# Designing a minibinder for a *Wuchereria bancrofti* glutaredoxin domain

The binder covers a surface where a loop bearing a tyrosine runs into a helix, with further helical residues alongside. This surface belongs to a glutaredoxin domain-containing protein from *Wuchereria bancrofti*. All structures and outcomes here come from computation, not experiment.

Target: MIQNHQVVLFSKTYCQYSIKLKHLIGKYNIRDKRVMELNLEPDMQLMQDYLKRRTGGIRTVPQLYVNGKFIGDYDTTERKERNGELARVFFRAGITPRRSQLVPHKRKC

Starting binder, 65 residues: SAEELMSGFYFELARATIEEIRAVYDKYAPLIAEADRDNFDFVYEYVLEQKREAEEEEEGEGENN

Co-folded model of the target and the binder:
């Protein structure tokens, strides 16, 4: 699972921080992304046990992985976005930011 | 359980129309623990916004071909 996609996000549909993290990474052009909604999976508990083993104790969502490496939960990933670290992680993976939507500001000097 | 309650709330919201969505909120509101209130309110507003955007796209995009 984690090794089969460039970007993997473990999520629950009703979780506000899962939703927020989806929107955060939506700033990037990610072609090979898999979002796993654990509350829709019949083996949710086994998947959360796997996450706990993989991270040394964290079974909660969201969890972001890039090329099999754990990047963080929402708080960690958001800090990495603010400090430019997330952009660097994605850039090494060949992932670039989307062009943000600009509100025209017409000024003439 | 809290997890089952929040998951069920989300799915009922997703299935509801814009006219029905407040009734779903009112149905679940007395059942939601205080610790989950922020998440509960966030999800309500999020799903409502998604439905409004979908409805505006249909109206603004014009006719079916």
């Amino acid at each position: 699972m984690i090794q089969n996609h460039q970007v993997v996000l473990f999520s629950k549909t009703y979780c506000q921080y899962s939703i927020k993290l989806k929107h955060l990474i939506g700033k990037y052009n990610i072609r090979d992304k898999r979002v796993m909604e654990l509350n829709l999976e019949p083996d949710m508990q086994l998947m959360q046990d796997y996450l706990k083993r993989r991270t040394g104790g964290i079974r909660t969502v969201p969890q972001l992985y890039v090329n099999g490496k754990f990047i963080g939960d929402y708080d960690t990933t958001e800090r990495k976005e603010r400090n430019g670290e997330l952009a660097r992680v994605f850039f090494r993976a060949g992932i670039t930011p989307r062009r943000s939507q600009l509100v025209p500001h017409k000024r003439k000097c | 359980s809290a997890e089952e309650l929040m998951s069920g709330f989300y799915f009922e919201l997703a299935r509801a129309t814009i006219e029905e969505i407040r009734a779903v909120y009112d149905k679940y509101a007395p059942l939601i623990a205080e610790a989950d209130r922020d998440n509960f309110d966030f999800v309500y507003e999020y799903v409502l916004e998604q439905k409004r955007e979908a409805e505006e796209e249909e109206e603004g995009e014009g006719e079916n071909n």

The binder's helix 1 meets target Lys12, Thr13, Tyr14, Asn39, Leu40 and Met44, while its helix 3 meets target Tyr14, Gln16, Ile19, Lys20 and His23. Each step makes substitutions in the template, the best binder so far, and is compared with it. Both chains have an Asn39.

## The two contact helices

Step 1. Is Ser7Thr/Phe11Leu/Phe42Arg/Val43Ile predicted to impair binding?

Result: Yes, severely. The binder shifts. In helix 1, Thr7 adds a hydrogen bond to target Thr13 and Leu11 stays against target Leu40. In helix 3, Ile43 trades target Tyr14 for Ile19, while Arg42 leaves target Gln16 and brings positive charge close to target Lys20. That repulsion may contribute, as may the loss of binder Glu3's salt bridge to target Lys12, despite a new bridge from binder Glu53 to target Arg98.

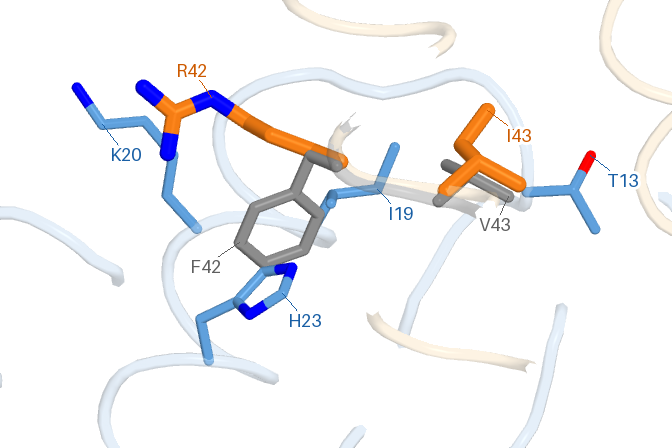
Phe42Arg/Val43Ile near target Thr13, Ile19, Lys20 and His23, with the old binder overlaid on the new pose (old side chains gray, new orange, target blue). These views use one predicted model apiece and draw its polar contacts as dashes; the discussion ignores those that don't recur across predictions.

Step 2. In what direction, if any, would Glu3Asp/Ser7Gln move predicted binding?

Result: Sharply downward. The shorter Asp3 keeps the salt bridge to target Lys12 and the hydrogen bond to target Tyr14, and the longer Gln7 still hydrogen-bonds to target Asn39. Binder Asn39 stops resting against target Gln16, but the contacts hardly explain so large a drop.

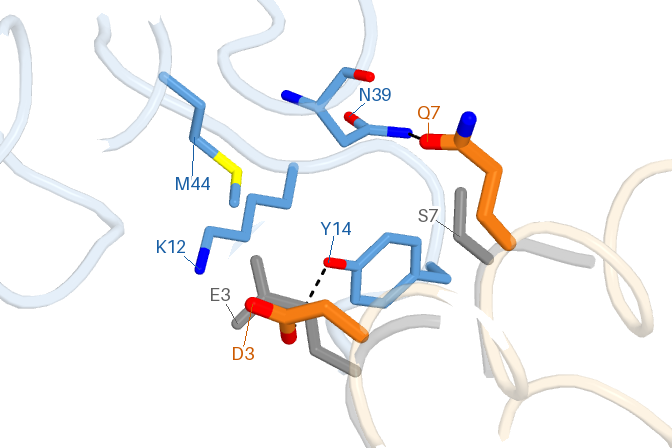
Glu3Asp/Ser7Gln with target Lys12, Tyr14, Asn39 and Met44.

Step 3. Is Glu3Lys/Tyr10Leu expected to increase affinity?

Result: No; a large decrease is expected. The variant cannot be placed reliably, so its contacts are unknown. Lys3 would turn the attraction to target Lys12 into repulsion, and Leu10 removes a ring that lies against target Thr13 and Tyr14. Either could be responsible.

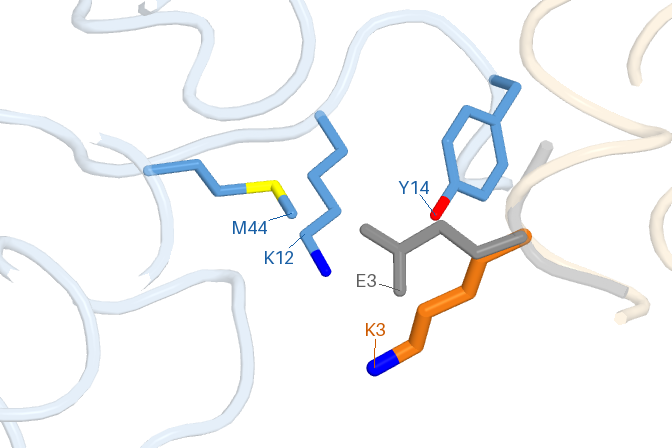
Glu3Lys in the template's pose, with target Lys12, Tyr14 and Met44.

Step 4. What happens to predicted binding in the Glu3Asp/Met6Leu/Asp38Gln/Phe42Pro variant?

Result: It falls steeply, and no dependable pose emerges. Asp3 and Leu6 alter two helix 1 contacts with target Tyr14, whereas binder Asp38 only grazes target Gln16. Pro42 is a natural suspect: proline disrupts helices, and it replaces a ring spanning target Gln16, Ile19 and Lys20.

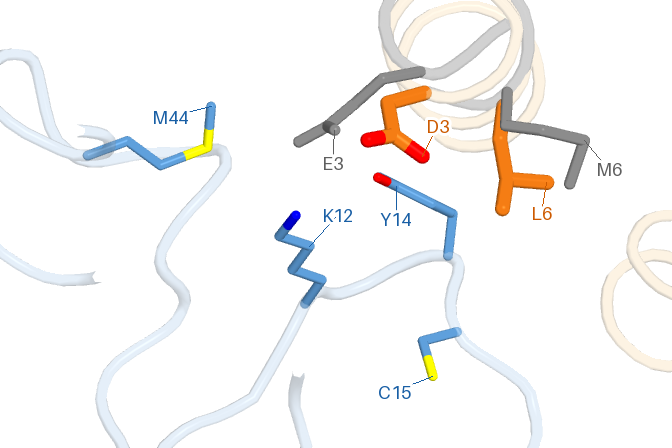
Glu3Asp/Met6Leu in the template's pose, with target Lys12, Tyr14, Cys15 and Met44.

## Around target Tyr14 and Asn39

Step 5. Is Ser7Tyr/Asp38Thr predicted to impair binding?

Result: Yes, greatly, leaving the placement uncertain. Binder Ser7 sits against target Tyr14 and hydrogen-bonds to target Asn39, so a bulky tyrosine may not fit there. Thr38 changes a marginal contact, although its share cannot be separated.

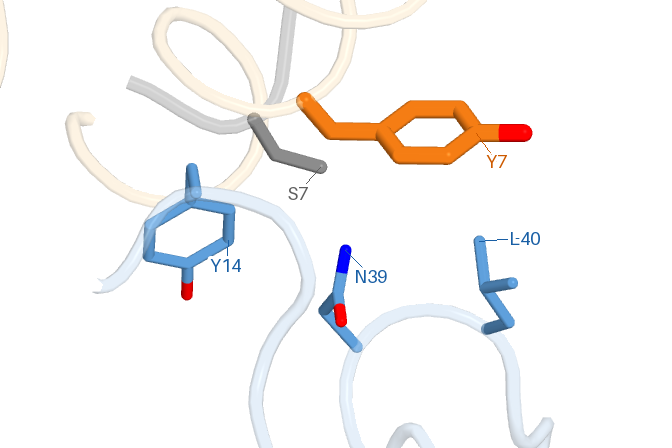
Ser7Tyr with target Tyr14, Asn39 and Leu40.

Step 6. Which way, if any, would Ser7Asn/Tyr10Asn/Asn39Gln/Val43Gln move predicted binding?

Result: Far downward, with no trustworthy model of the complex. All four original residues touch target Tyr14. Amides at binder positions 10 and 43 probably give its ring poorer cover, and the longer Gln39 may miss the hydrogen bonds that binder Asn39 makes to the backbone of target Tyr14 and Gln16.

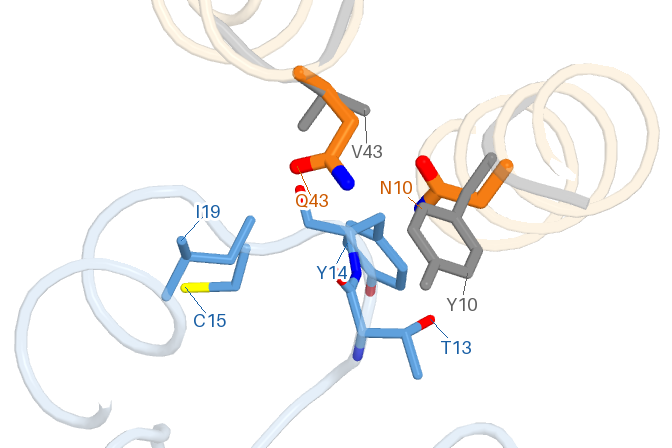
Tyr10Asn/Val43Gln in the template's pose, with target Thr13, Tyr14, Cys15 and Ile19.

Step 7. Is Tyr10Met/Asp38Gln expected to increase affinity?

Result: No; a steep decrease is expected, and the pose is unresolved. Methionine is hydrophobic but lacks the flat face that binder Tyr10 offers target Thr13 and Tyr14. With position 38 so peripheral, the missing ring is the likelier cause.

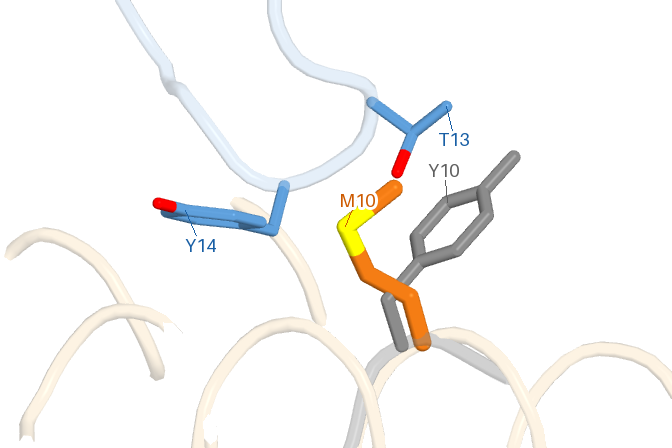
Tyr10Met in the template's pose, with target Thr13 and Tyr14.

## Target Asn39 and the helix carrying Gln16

Step 8. What happens to predicted binding in the Ser7Leu/Phe42Val variant?

Result: It goes down. Leu7 touches target Tyr14 and Asn39 but cannot form serine's hydrogen bond. The smaller Val42 keeps target Gln16 and Ile19 but no longer reaches Lys20. The binder shifts and its Glu49 gains a hydrogen bond to target His23, apparently too little to compensate.

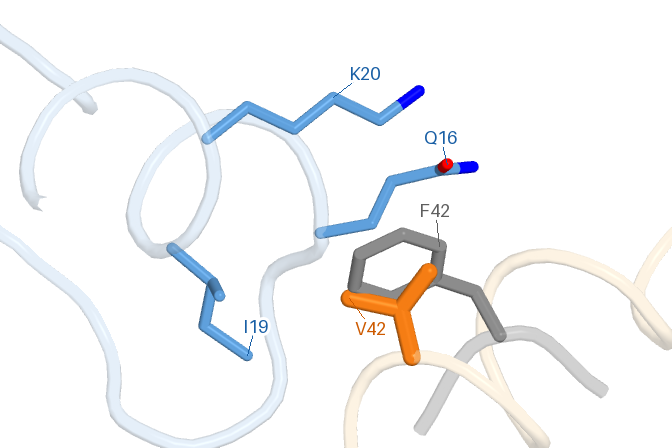
Phe42Val with target Gln16, Ile19 and Lys20.

Step 9. Is Ser7Thr/Asp38Gly predicted to impair binding?

Result: No, predicted binding improves, and this variant becomes the template. Thr7 keeps a small hydroxyl side chain and the hydrogen bond to target Asn39, though it gives up contact with target Tyr14. Gly38, like the aspartate, only skims target Gln16. These contacts do not explain the gain, and neither substitution can be credited alone. Thr7's presence in step 1 suggests that the trouble there involved its companions.

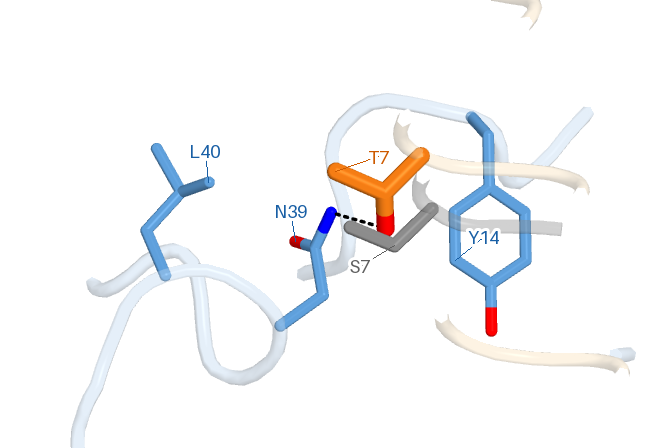
Ser7Thr with target Tyr14, Asn39 and Leu40.

## The target loop and its flanks

Step 10. In what direction, if any, would Met6Asp/Phe11Met/Asn39Asp/Val43Ala move predicted binding?

Result: Strongly downward, without a credible pose. Asp6 and Ala43 would strip hydrophobic cover from target Tyr14, and Met11 replaces the ring against target Leu40. Asp39 lacks asparagine's side-chain hydrogen-bond donor, which may matter beside the target backbone.

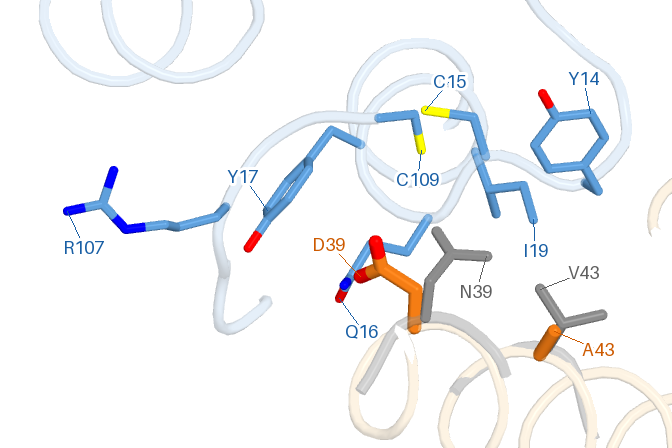
Asn39Asp/Val43Ala in the template's pose, with target Tyr14, Cys15, Gln16, Tyr17 and Ile19.

Step 11. Is Tyr10Leu/Phe42Asn expected to increase affinity?

Result: No; a large decrease is expected, and the binder finds no clear position. Each contact helix loses an aromatic ring, one against target Thr13 and Tyr14, the other across target Gln16, Ile19 and Lys20. The smaller replacements probably cover too little.

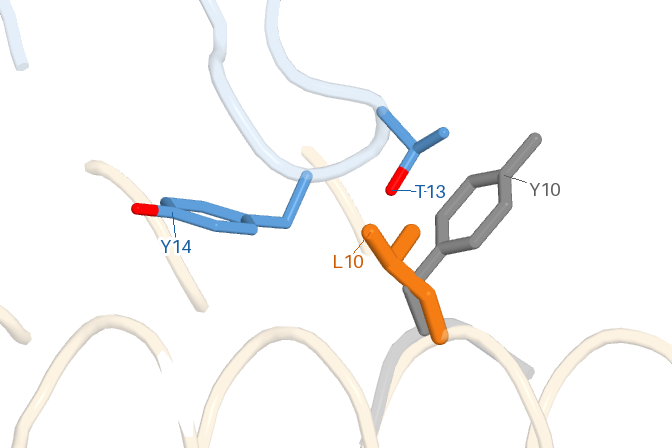
Tyr10Leu in the template's pose, with target Thr13 and Tyr14.

Step 12. What happens to predicted binding in the Met6Leu/Tyr10Lys/Gly38His/Val43Met variant?

Result: It drops heavily, and the arrangement is uncertain. Three side chains around target Tyr14 change together: Leu6 adds branching, Lys10 swaps a ring for a charge, and Met43 adds length. Any could spoil the fit, as could the added bulk of His38 near target Gln16.

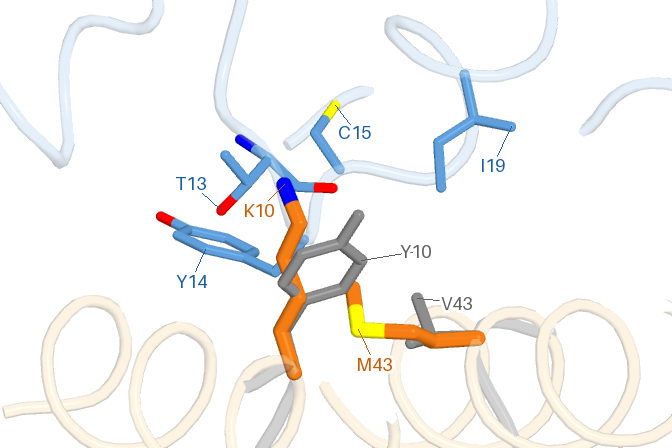
Tyr10Lys/Val43Met in the template's pose, with target Thr13, Tyr14, Cys15 and Ile19.

Step 13. Is Glu3Lys/Phe11His/Asn39Asp/Val43Leu predicted to impair binding?

Result: Yes, drastically, and no reliable complex is modelled. Lys3 cannot pair with target Lys12, and Asp39 may disturb the hydrogen bonds to the target backbone. His11 offers target Leu40 a more polar ring, while Leu43 could crowd target Tyr14.

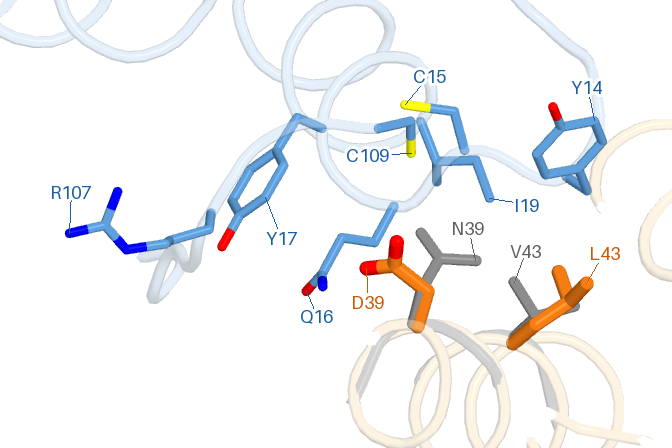
Asn39Asp/Val43Leu in the template's pose, with target Tyr14, Cys15, Gln16, Tyr17 and Ile19.

## Target Lys12, Lys20 and His23

Step 14. Which way, if any, would Glu3Arg/Phe42Lys move predicted binding?

Result: Steeply downward, with the pose in doubt. Binder Glu3 pairs with target Lys12, and binder Phe42 lies against target Lys20. Both replacements would bring positive charge to a lysine, so repulsion is a plausible cause.

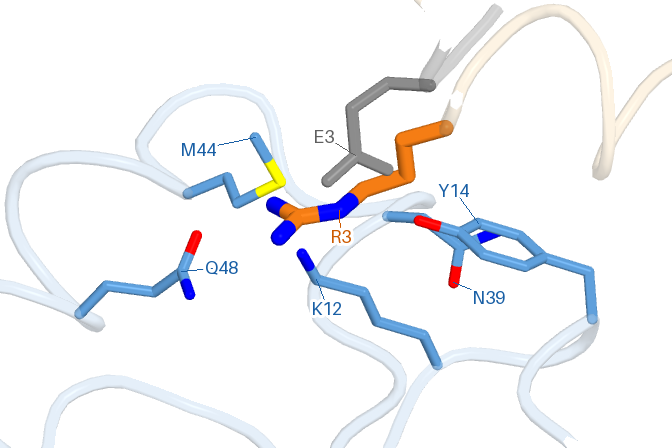
Glu3Arg in the template's pose, with target Lys12, Tyr14, Asn39, Met44 and Gln48.

Step 15. Is Phe42Asn/Tyr46Arg expected to increase affinity?

Result: No; a major decrease is expected, and the binder cannot be firmly located. The two original rings, a turn apart on helix 3, share target Ile19, and Tyr46 also hydrogen-bonds to target His23. Polar replacements probably leave that isoleucine poorly covered.

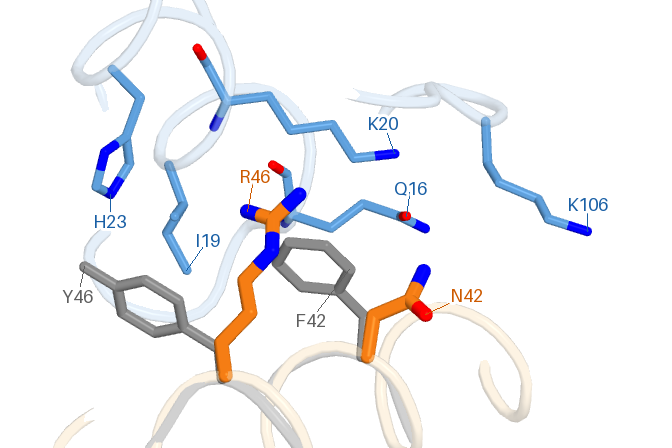
Phe42Asn/Tyr46Arg in the template's pose, with target Gln16, Ile19, Lys20, His23 and Lys106.

## Helix 1, helix 3 and the binder's body

Step 16. What happens to predicted binding in the Met6Phe/Phe11Gln variant?

Result: It goes down. Phe6 still lies against target Tyr14, but the polar Gln11 scarcely reaches target Leu40. Losing that hydrophobic contact is the likelier explanation.

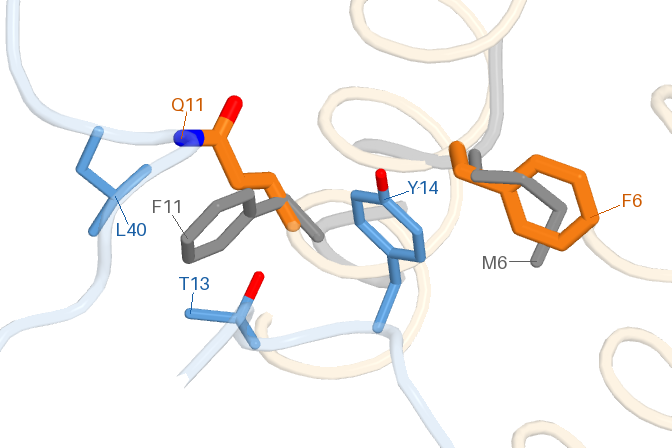
Met6Phe/Phe11Gln with target Thr13, Tyr14 and Leu40.

Step 17. Is Ile21Ser/Phe40Ala/Val47Leu/Asn64Asp predicted to impair binding?

Result: No, predicted binding improves, and the variant becomes the template. These positions lie in helix 2 (21), helix 3 (40 and 47) and a loop (64), and none touches the target consistently, before or after. Binder Phe11 gains contact with target Thr13, while binder Glu3 loses some packing against target Lys12 and Tyr14 but keeps its polar bonds. The helices may settle differently, though the cause remains unclear.

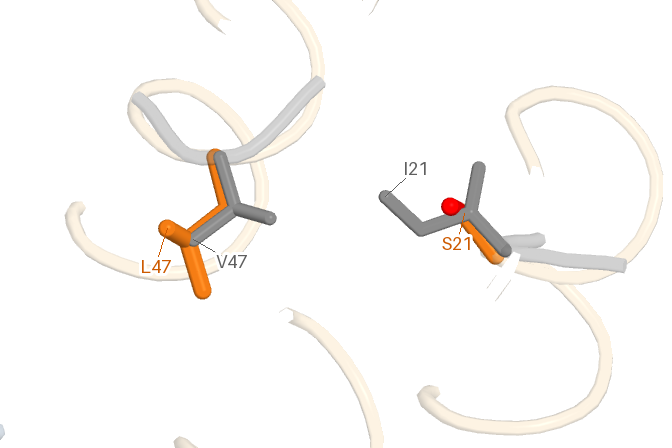
Ile21Ser/Val47Leu, with no target residue near enough to draw.

Step 18. In what direction, if any, would Glu3Ala/Phe42Arg move predicted binding?

Result: Far downward, with no convincing pose. Ala3 can make neither the salt bridge to target Lys12 nor the hydrogen bond to target Tyr14. Arg42 again replaces the ring beside target Lys20 with a positive charge. Both probably cost something.

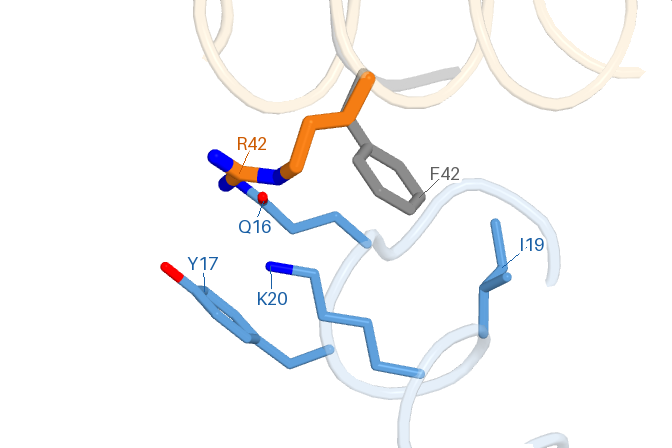
Phe42Arg in the template's pose, with target Gln16, Tyr17, Ile19 and Lys20.

## What the target wants from a binder

The best design comes from step 17 and carries Ser7Thr/Ile21Ser/Asp38Gly/Phe40Ala/Val47Leu/Asn64Asp. It is predicted to bind far better than the start, with a confidently modelled interface.

Final binder: SAEELMTGFYFELARATIEESRAVYDKYAPLIAEADRGNADFVYEYLLEQKREAEEEEEGEGEDN

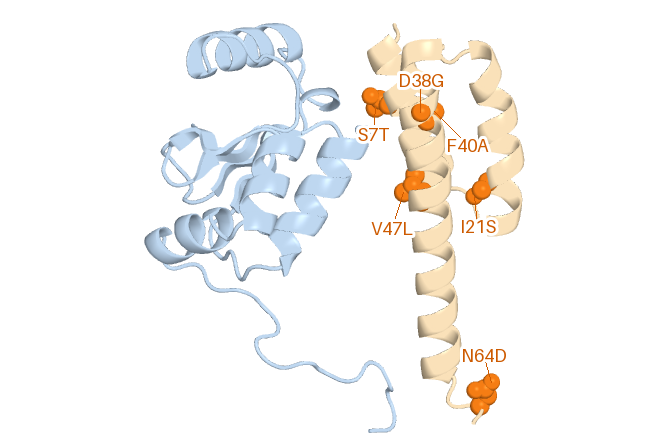
The final complex, with the target pale blue, the binder pale orange and side chains that differ from the start as orange spheres.

Because substitutions always came in groups, each preference is an inference. On helix 1, the predictions favor Glu3 for target Lys12 and Tyr14, a small hydroxyl side chain at position 7 for target Asn39, and aromatic Tyr10 and Phe11 for target Thr13, Tyr14 and Leu40. Binder Met6 and, from helix 3, Val43 give target Tyr14 further hydrophobic cover.

Elsewhere on helix 3, they favor Asn39 for the backbone of target Tyr14 and Gln16, with Phe42 and Tyr46 over target Ile19, Lys20 and His23. The predicted gains come with threonine at position 7 and changes at or beyond the interface edge.

The predictions argue against positive charge at binder positions 3 and 42, bulk at position 7, proline within helix 3, and giving up any of the aromatic rings that face the target.